Scientist: The target is an antibiotic biosynthesis monooxygenase from Burkholderia. The site combines its N-terminal segment, a helical patch and nearby strand residues. Our binder is a nanobody, numbered sequentially rather than by an antibody scheme.

The target sequence is: MSKVDHHSRNCEQEVMLVISIQTLPGKGHEQIAAYEKLAPLVRAEQGCLQYDLHSVVGDENRFVLIERWASTEALAAHDVTPHMIAADAHSPTFRAAPARVLQLAPDSLA

The starting nanobody is: EVQLVESGGGVVQPGGSLRLSCAASGFTFSGYWMSWVRQAPGKGPEWVSSIGRRGFLKLYADSVKGRFTISRDNSKNTLYLQMNSLRPEDTALYYCARDEVYISGGSIIPYFDHSSQGTLVTVSS

Co-folded model of the target and the binder:
Amino acid sequence: MSKVDHHSRNCEQEVMLVISIQTLPGKGHEQIAAYEKLAPLVRAEQGCLQYDLHSVVGDENRFVLIERWASTEALAAHDVTPHMIAADAHSPTFRAAPARVLQLAPDSLA
Amino acid sequence: EVQLVESGGGVVQPGGSLRLSCAASGFTFSGYWMSWVRQAPGKGPEWVSSIGRRGFLKLYADSVKGRFTISRDNSKNTLYLQMNSLRPEDTALYYCARDEVYISGGSIIPYFDHSSQGTLVTVSS
């Protein structure tokens, strides 16, 4: 087994994600239901600072999920939770494509 | 059976580029973190980069940050490593590994339970 070290830098390493979601036509309610089931579990994870789903005005099949995590380590732990593995196995049944993810700097440029 | 088969190695000048591929079969590729590891002649293995299940979360060794990009295409069961601005010290046997990542004490700890045989990358003037 190779020994490796994934040190964060010696500054705050908050991770902010914007996730664009497109559902199949008429399946927006399934995205909402999945989020309502999942969100309490995700928000209880250590290092979860924000996990908020927004609908897009004018498009019932489009959503944006805003996530903030205290560290890369917290996000990695989130990625391997049983509830996320199950949710990711289920989401293709109602999504038109895999979600698109952007990582943003946590502070605004101003 | 788990199989990982890599390709894309070769000889390149300093400053050049190569792209490595790793084809996976025999397991649910999208359910695992994947990593690239390299081993220079006469040295031990060195972790290069890791990528999370969805292809978003990417980690790099300090020695390759800004020059190498890991990616994956879960629809093709394929892992990639784009290597730019190559240096003689990047010369090594490169192999991909399936990664049983776990979190201990705030650290992301890789655990490679299967790996490929490797493809040689030689950077020489």

Colleague: All structures and outcomes here are computed rather than measured, with each mutant judged by how a model scores its predicted interface.

Scientist: What does I to V at binder position 108 do?

Colleague: I108 rests against target H6, T72, E73 and A76. The mutant is inferior by the score. Valine keeps only A76, so it is probably too short to span this patch.

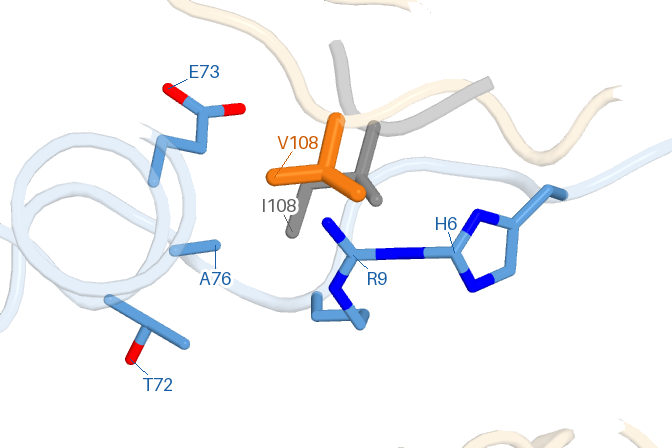
I to V at position 108 near target H6 and A76, with the old side chain gray, the new one orange and target residues blue. These views use one predicted model apiece and draw its polar contacts as dashes; the text goes by what most predictions agree on, which may be fewer bonds.

Scientist: And R to F at position 53 with L to S at position 59?

Colleague: R53 forms salt bridges with target D79 and D88, hydrogen-bonds to D79 and touches I85, while L59 meets target H6. The pair is predicted to be highly deleterious. No reliable pose emerges. Lost charge pairing is a plausible cause, though neither substitution is isolated.

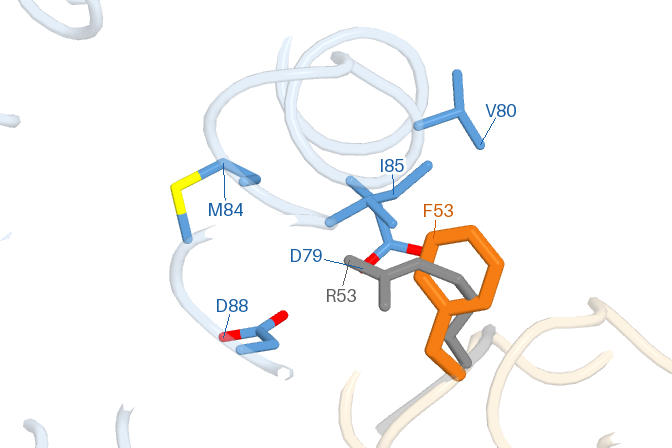
R to F at position 53, overlaid on the earlier pose near target D79 and D88.

Scientist: What about Y to W at position 111?

Colleague: Y111 has no consistent target contact. The predicted effect is negative. Tryptophan finds no partner either, but the binder shifts and its W47 loses target V4 and H6, suggesting that the larger ring disturbs packing indirectly.

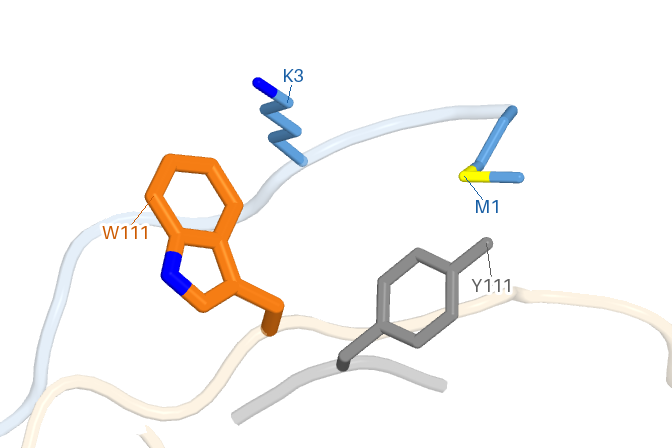
Y to W at position 111, with target M1 and K3.

Scientist: Suppose we combine S to V at position 50 and F to L at position 56?

Colleague: S50 grazes target H6, and F56 lies against target L17 and V101. This is expected to reduce affinity sharply. The model cannot place the binder with confidence, so crowding at 50 and loss of the ring at 56 remain guesses.

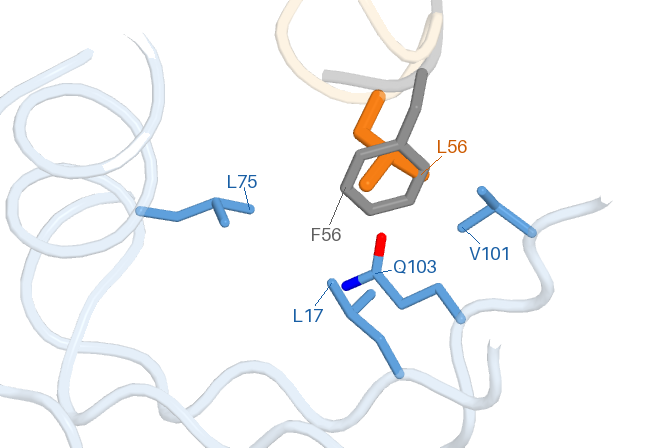
F to L at position 56, near target L17 and V101.

Scientist: How about S to G at position 50, I to L at position 103 and G to A at position 106?

Colleague: I103 contacts target A76 and A77, while S50 and G106 brush target H6 and E73, respectively. The mutant is far inferior by the score. It has no dependable pose. Adding and removing glycines may change the backbone's preferred shape, but no single substitution can be blamed.

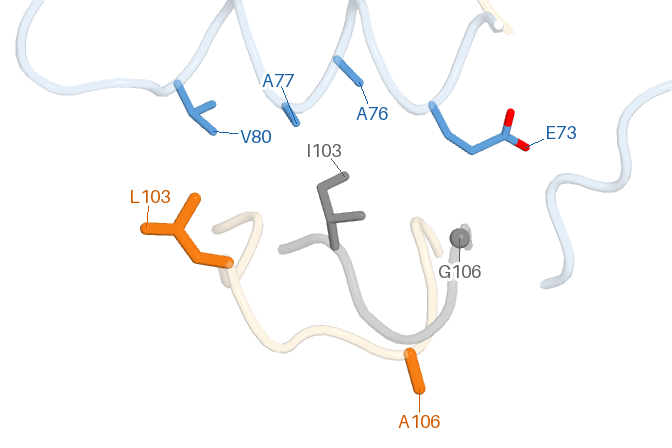
I to L at position 103 and G to A at position 106, overlaid on the earlier pose near target E73, A76 and A77.

Scientist: And I to S at position 108 with P to T at position 110?

Colleague: I108 bridges target H6 and the helical patch, and P110 touches target V4 and H6. The pair is predicted to be harmful. S108 and T110 make backbone hydrogen bonds with target H6 and V4, respectively, but S108 loses the helix. That lost packing may outweigh the new bonds.

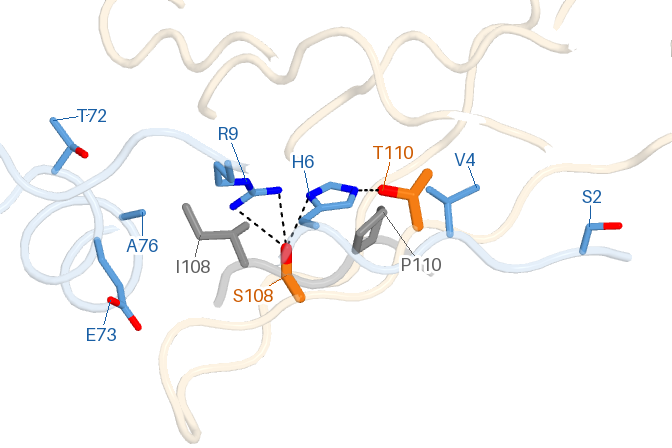
I to S at position 108 and P to T at position 110, near target V4, H6 and A76.

Scientist: What happens with Y to E at position 111?

Colleague: The tyrosine has no steady partner on the target. The substitution is predicted to be neutral, so the starting design remains the current lead. Glutamate also makes no lasting contact, which suggests that the ring is dispensable.

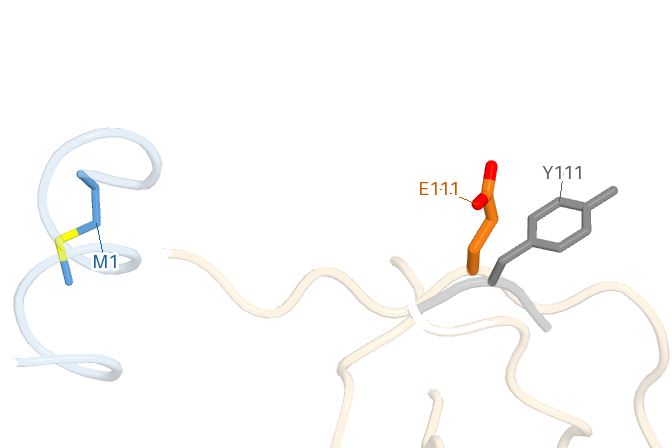
Y to E at position 111, with target M1.

Scientist: What of F to Y at position 56 with Y to V at position 111?

Colleague: F56 covers target L17 and V101, while Y111 is unengaged. The mutant is superior by the score and becomes the current lead. Y56 keeps the same partners and V111 has no steady ones, so the contacts do not explain the gain or assign it to either substitution.

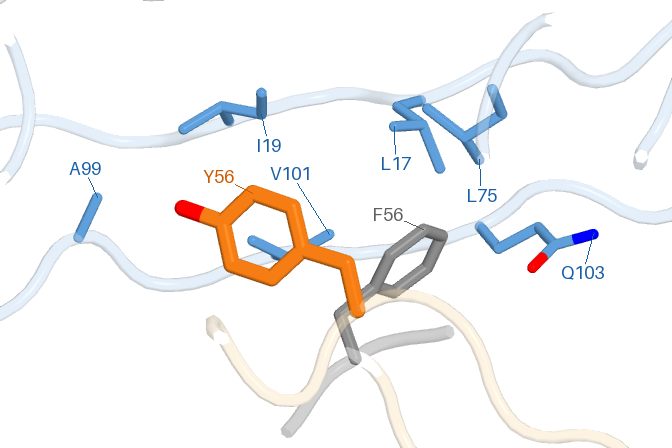
F to Y at position 56, near target L17 and V101.

Scientist: From that lead, what does Y to D at position 56 do?

Colleague: Y56 sits on target L17 and V101. The predicted effect is strongly negative. No trustworthy pose results, probably because a short, charged side chain suits this hydrophobic patch poorly.

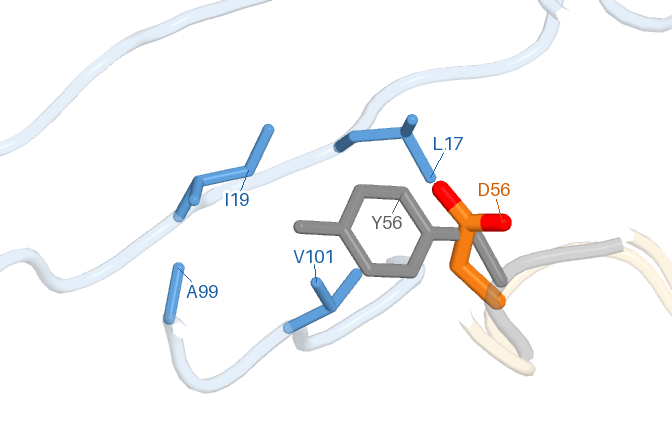
Y to D at position 56, overlaid on the earlier pose near target L17 and V101.

Scientist: And I to N at position 103?

Colleague: In the current lead, I103 touches target E73, A76 and A77. The substitution is expected to reduce affinity. Asparagine retains only A77, the binder shifts, and its G106 loses a backbone hydrogen bond to target E73. A polar amide seems to cover this helix less well.

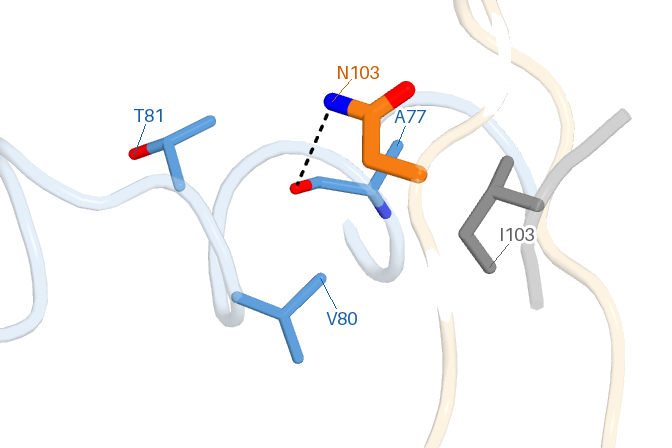
I to N at position 103 near target A77 and V80, with the old binder overlaid on the new pose.

Scientist: What about G to S at position 52?

Colleague: G52 only skims target D79. The substitution is predicted to be harmless, but is not carried forward. Serine skims D79 too, so a small side chain apparently fits, although binder I108 loses target T72.

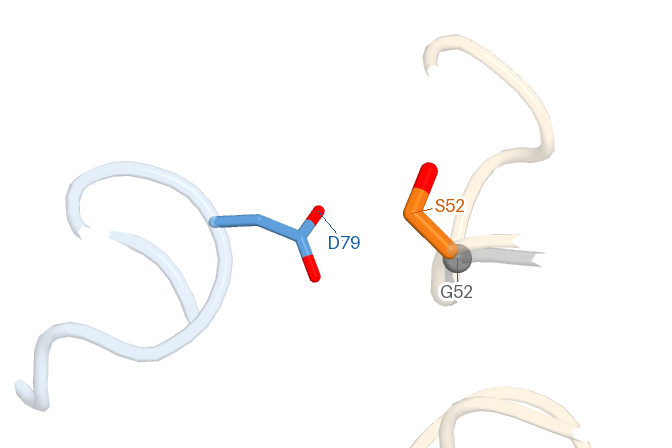
G to S at position 52, beside target D79.

Scientist: Suppose we make R to G at position 53, R to K at position 54 and S to Y at position 107?

Colleague: Both arginines engage target D79 and D88, while S107 lightly touches target S8 and E73. The combination is predicted to be very harmful. The binder's placement becomes uncertain. Lysine keeps a positive charge while glycine removes one, making position 53 a likely but unproven cause.

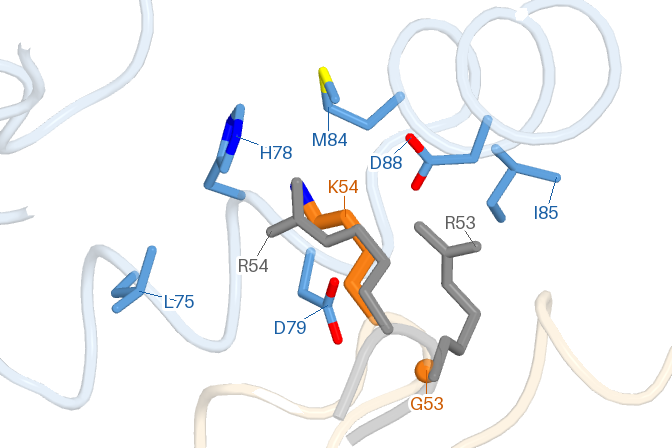
R to G at position 53 and R to K at position 54, near target D79 and D88.

Scientist: How does G to D at position 31 fare?

Colleague: G31 makes no regular target contact. The substitution is predicted to be beneficial and joins the current lead. Aspartate only grazes target I85, so the contacts offer little explanation.

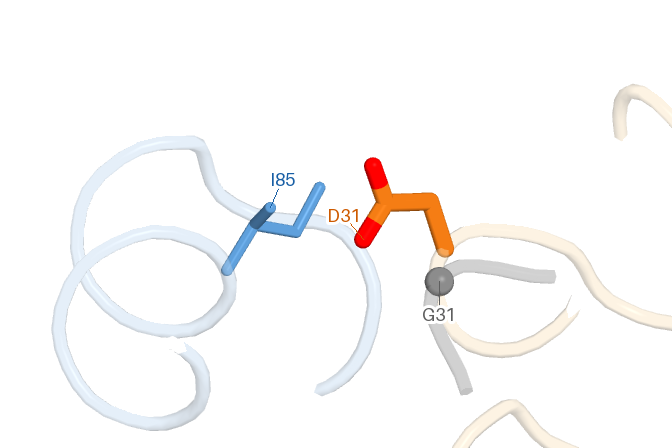
G to D at position 31, near target I85.

Scientist: And S to V at position 107, P to I at position 110 and V to D at position 111?

Colleague: S107 brushes target H7 and E73, P110 lies against target V4, D5 and H6, and V111 lacks a steady partner. Together the substitutions are expected to enhance affinity, and this mutant becomes the current lead.

V107 now meets target H7, I110 makes a backbone hydrogen bond with target V4, and D111 touches target K3. Binder F112 gains a backbone bond with target S2, although I103 loses target A76. Replacing proline frees a backbone NH, which may help the loop pair with the target like a strand. Threonine also bonded to V4 in an inferior mutant, so that bond alone seems insufficient, and the credit stays with the group.

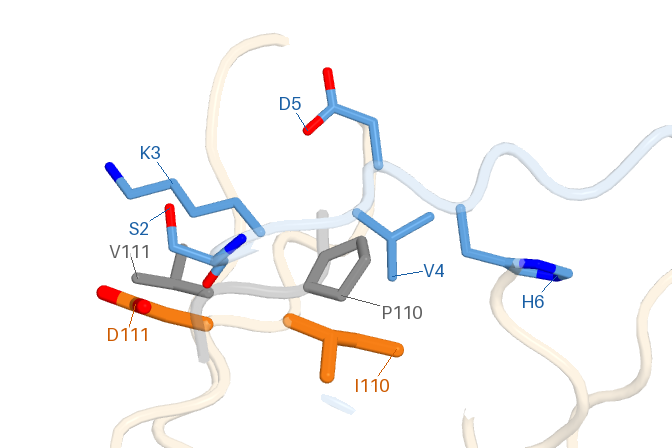
P to I at position 110 and V to D at position 111, along target S2 to H6.

Scientist: What about G to H at position 52 with I to N at position 108?

Colleague: G52 just reaches target D79. I108 bonds to the backbone of target H6 and nestles among H6, T72, E73 and A76. This mutant is greatly inferior by the score. It yields no convincing pose. Histidine may crowd the interface, asparagine may weaken the packing, or both.

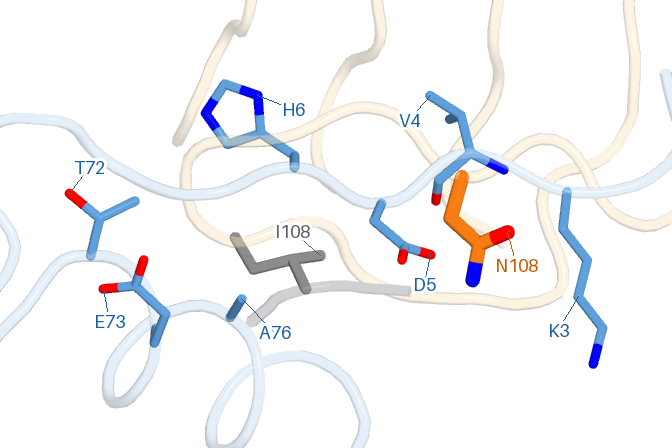
I to N at position 108, overlaid on the earlier pose near target H6, T72 and A76.

Scientist: And R to N at positions 53 and 54, with L to Q at position 57?

Colleague: Both arginines form salt bridges with target D79 and D88, and L57 rests on target L75 and A76. The mutant is expected to reduce affinity greatly. The model settles on no clear pose. Neutral amides cannot form salt bridges, and glutamine is more polar than leucine, so either loss could contribute.

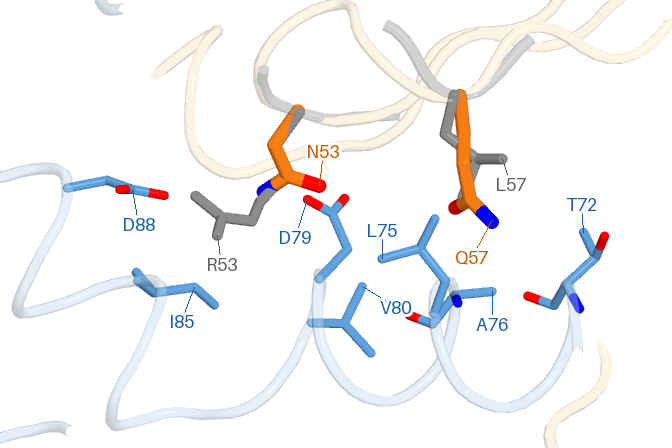
R to N at position 53 and L to Q at position 57, overlaid on the earlier pose near target L75, D79 and D88.

Scientist: Which design is best overall?

Colleague: The current lead, which is far superior to the start by the score and has a confidently predicted interface. It carries G to D at position 31, F to Y at position 56, S to V at position 107, P to I at position 110 and Y to D at position 111.

Its sequence is: EVQLVESGGGVVQPGGSLRLSCAASGFTFSDYWMSWVRQAPGKGPEWVSSIGRRGYLKLYADSVKGRFTISRDNSKNTLYLQMNSLRPEDTALYYCARDEVYISGGVIIIDFDHSSQGTLVTVSS

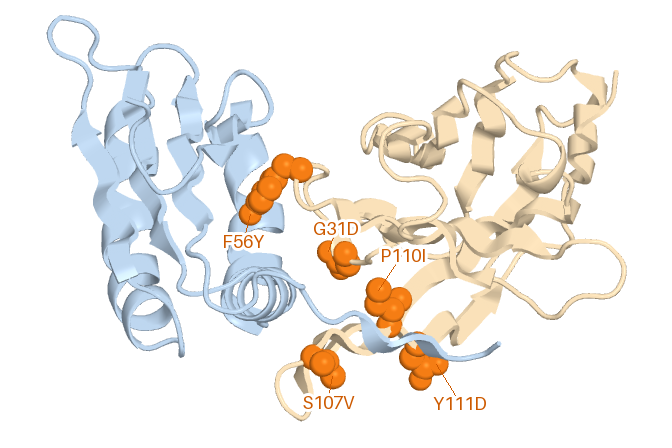
The final complex, with the target pale blue, the binder pale orange and side chains that differ from the start as orange spheres.

Scientist: So what does this target want from a binder?

Colleague: The predictions favor arginines at 53 and 54 facing target D79 and D88, with binder W33 also hydrogen-bonding to D79. They favor an aromatic ring at 56 over target L17 and V101, and hydrophobic side chains against the helical patch, especially isoleucines at 103 and 108. Binder positions 108, 110 and 112 pair through their backbones with target H6, V4 and S2, and V107, I110 and D111 are favored as a set.

They disfavor shortening 108, or placing asparagine at 103, aspartate at 56 or tryptophan at the otherwise tolerant 111. Every mutant lacking R53 is also far inferior by the score, though always alongside other substitutions, so that arginine is best kept.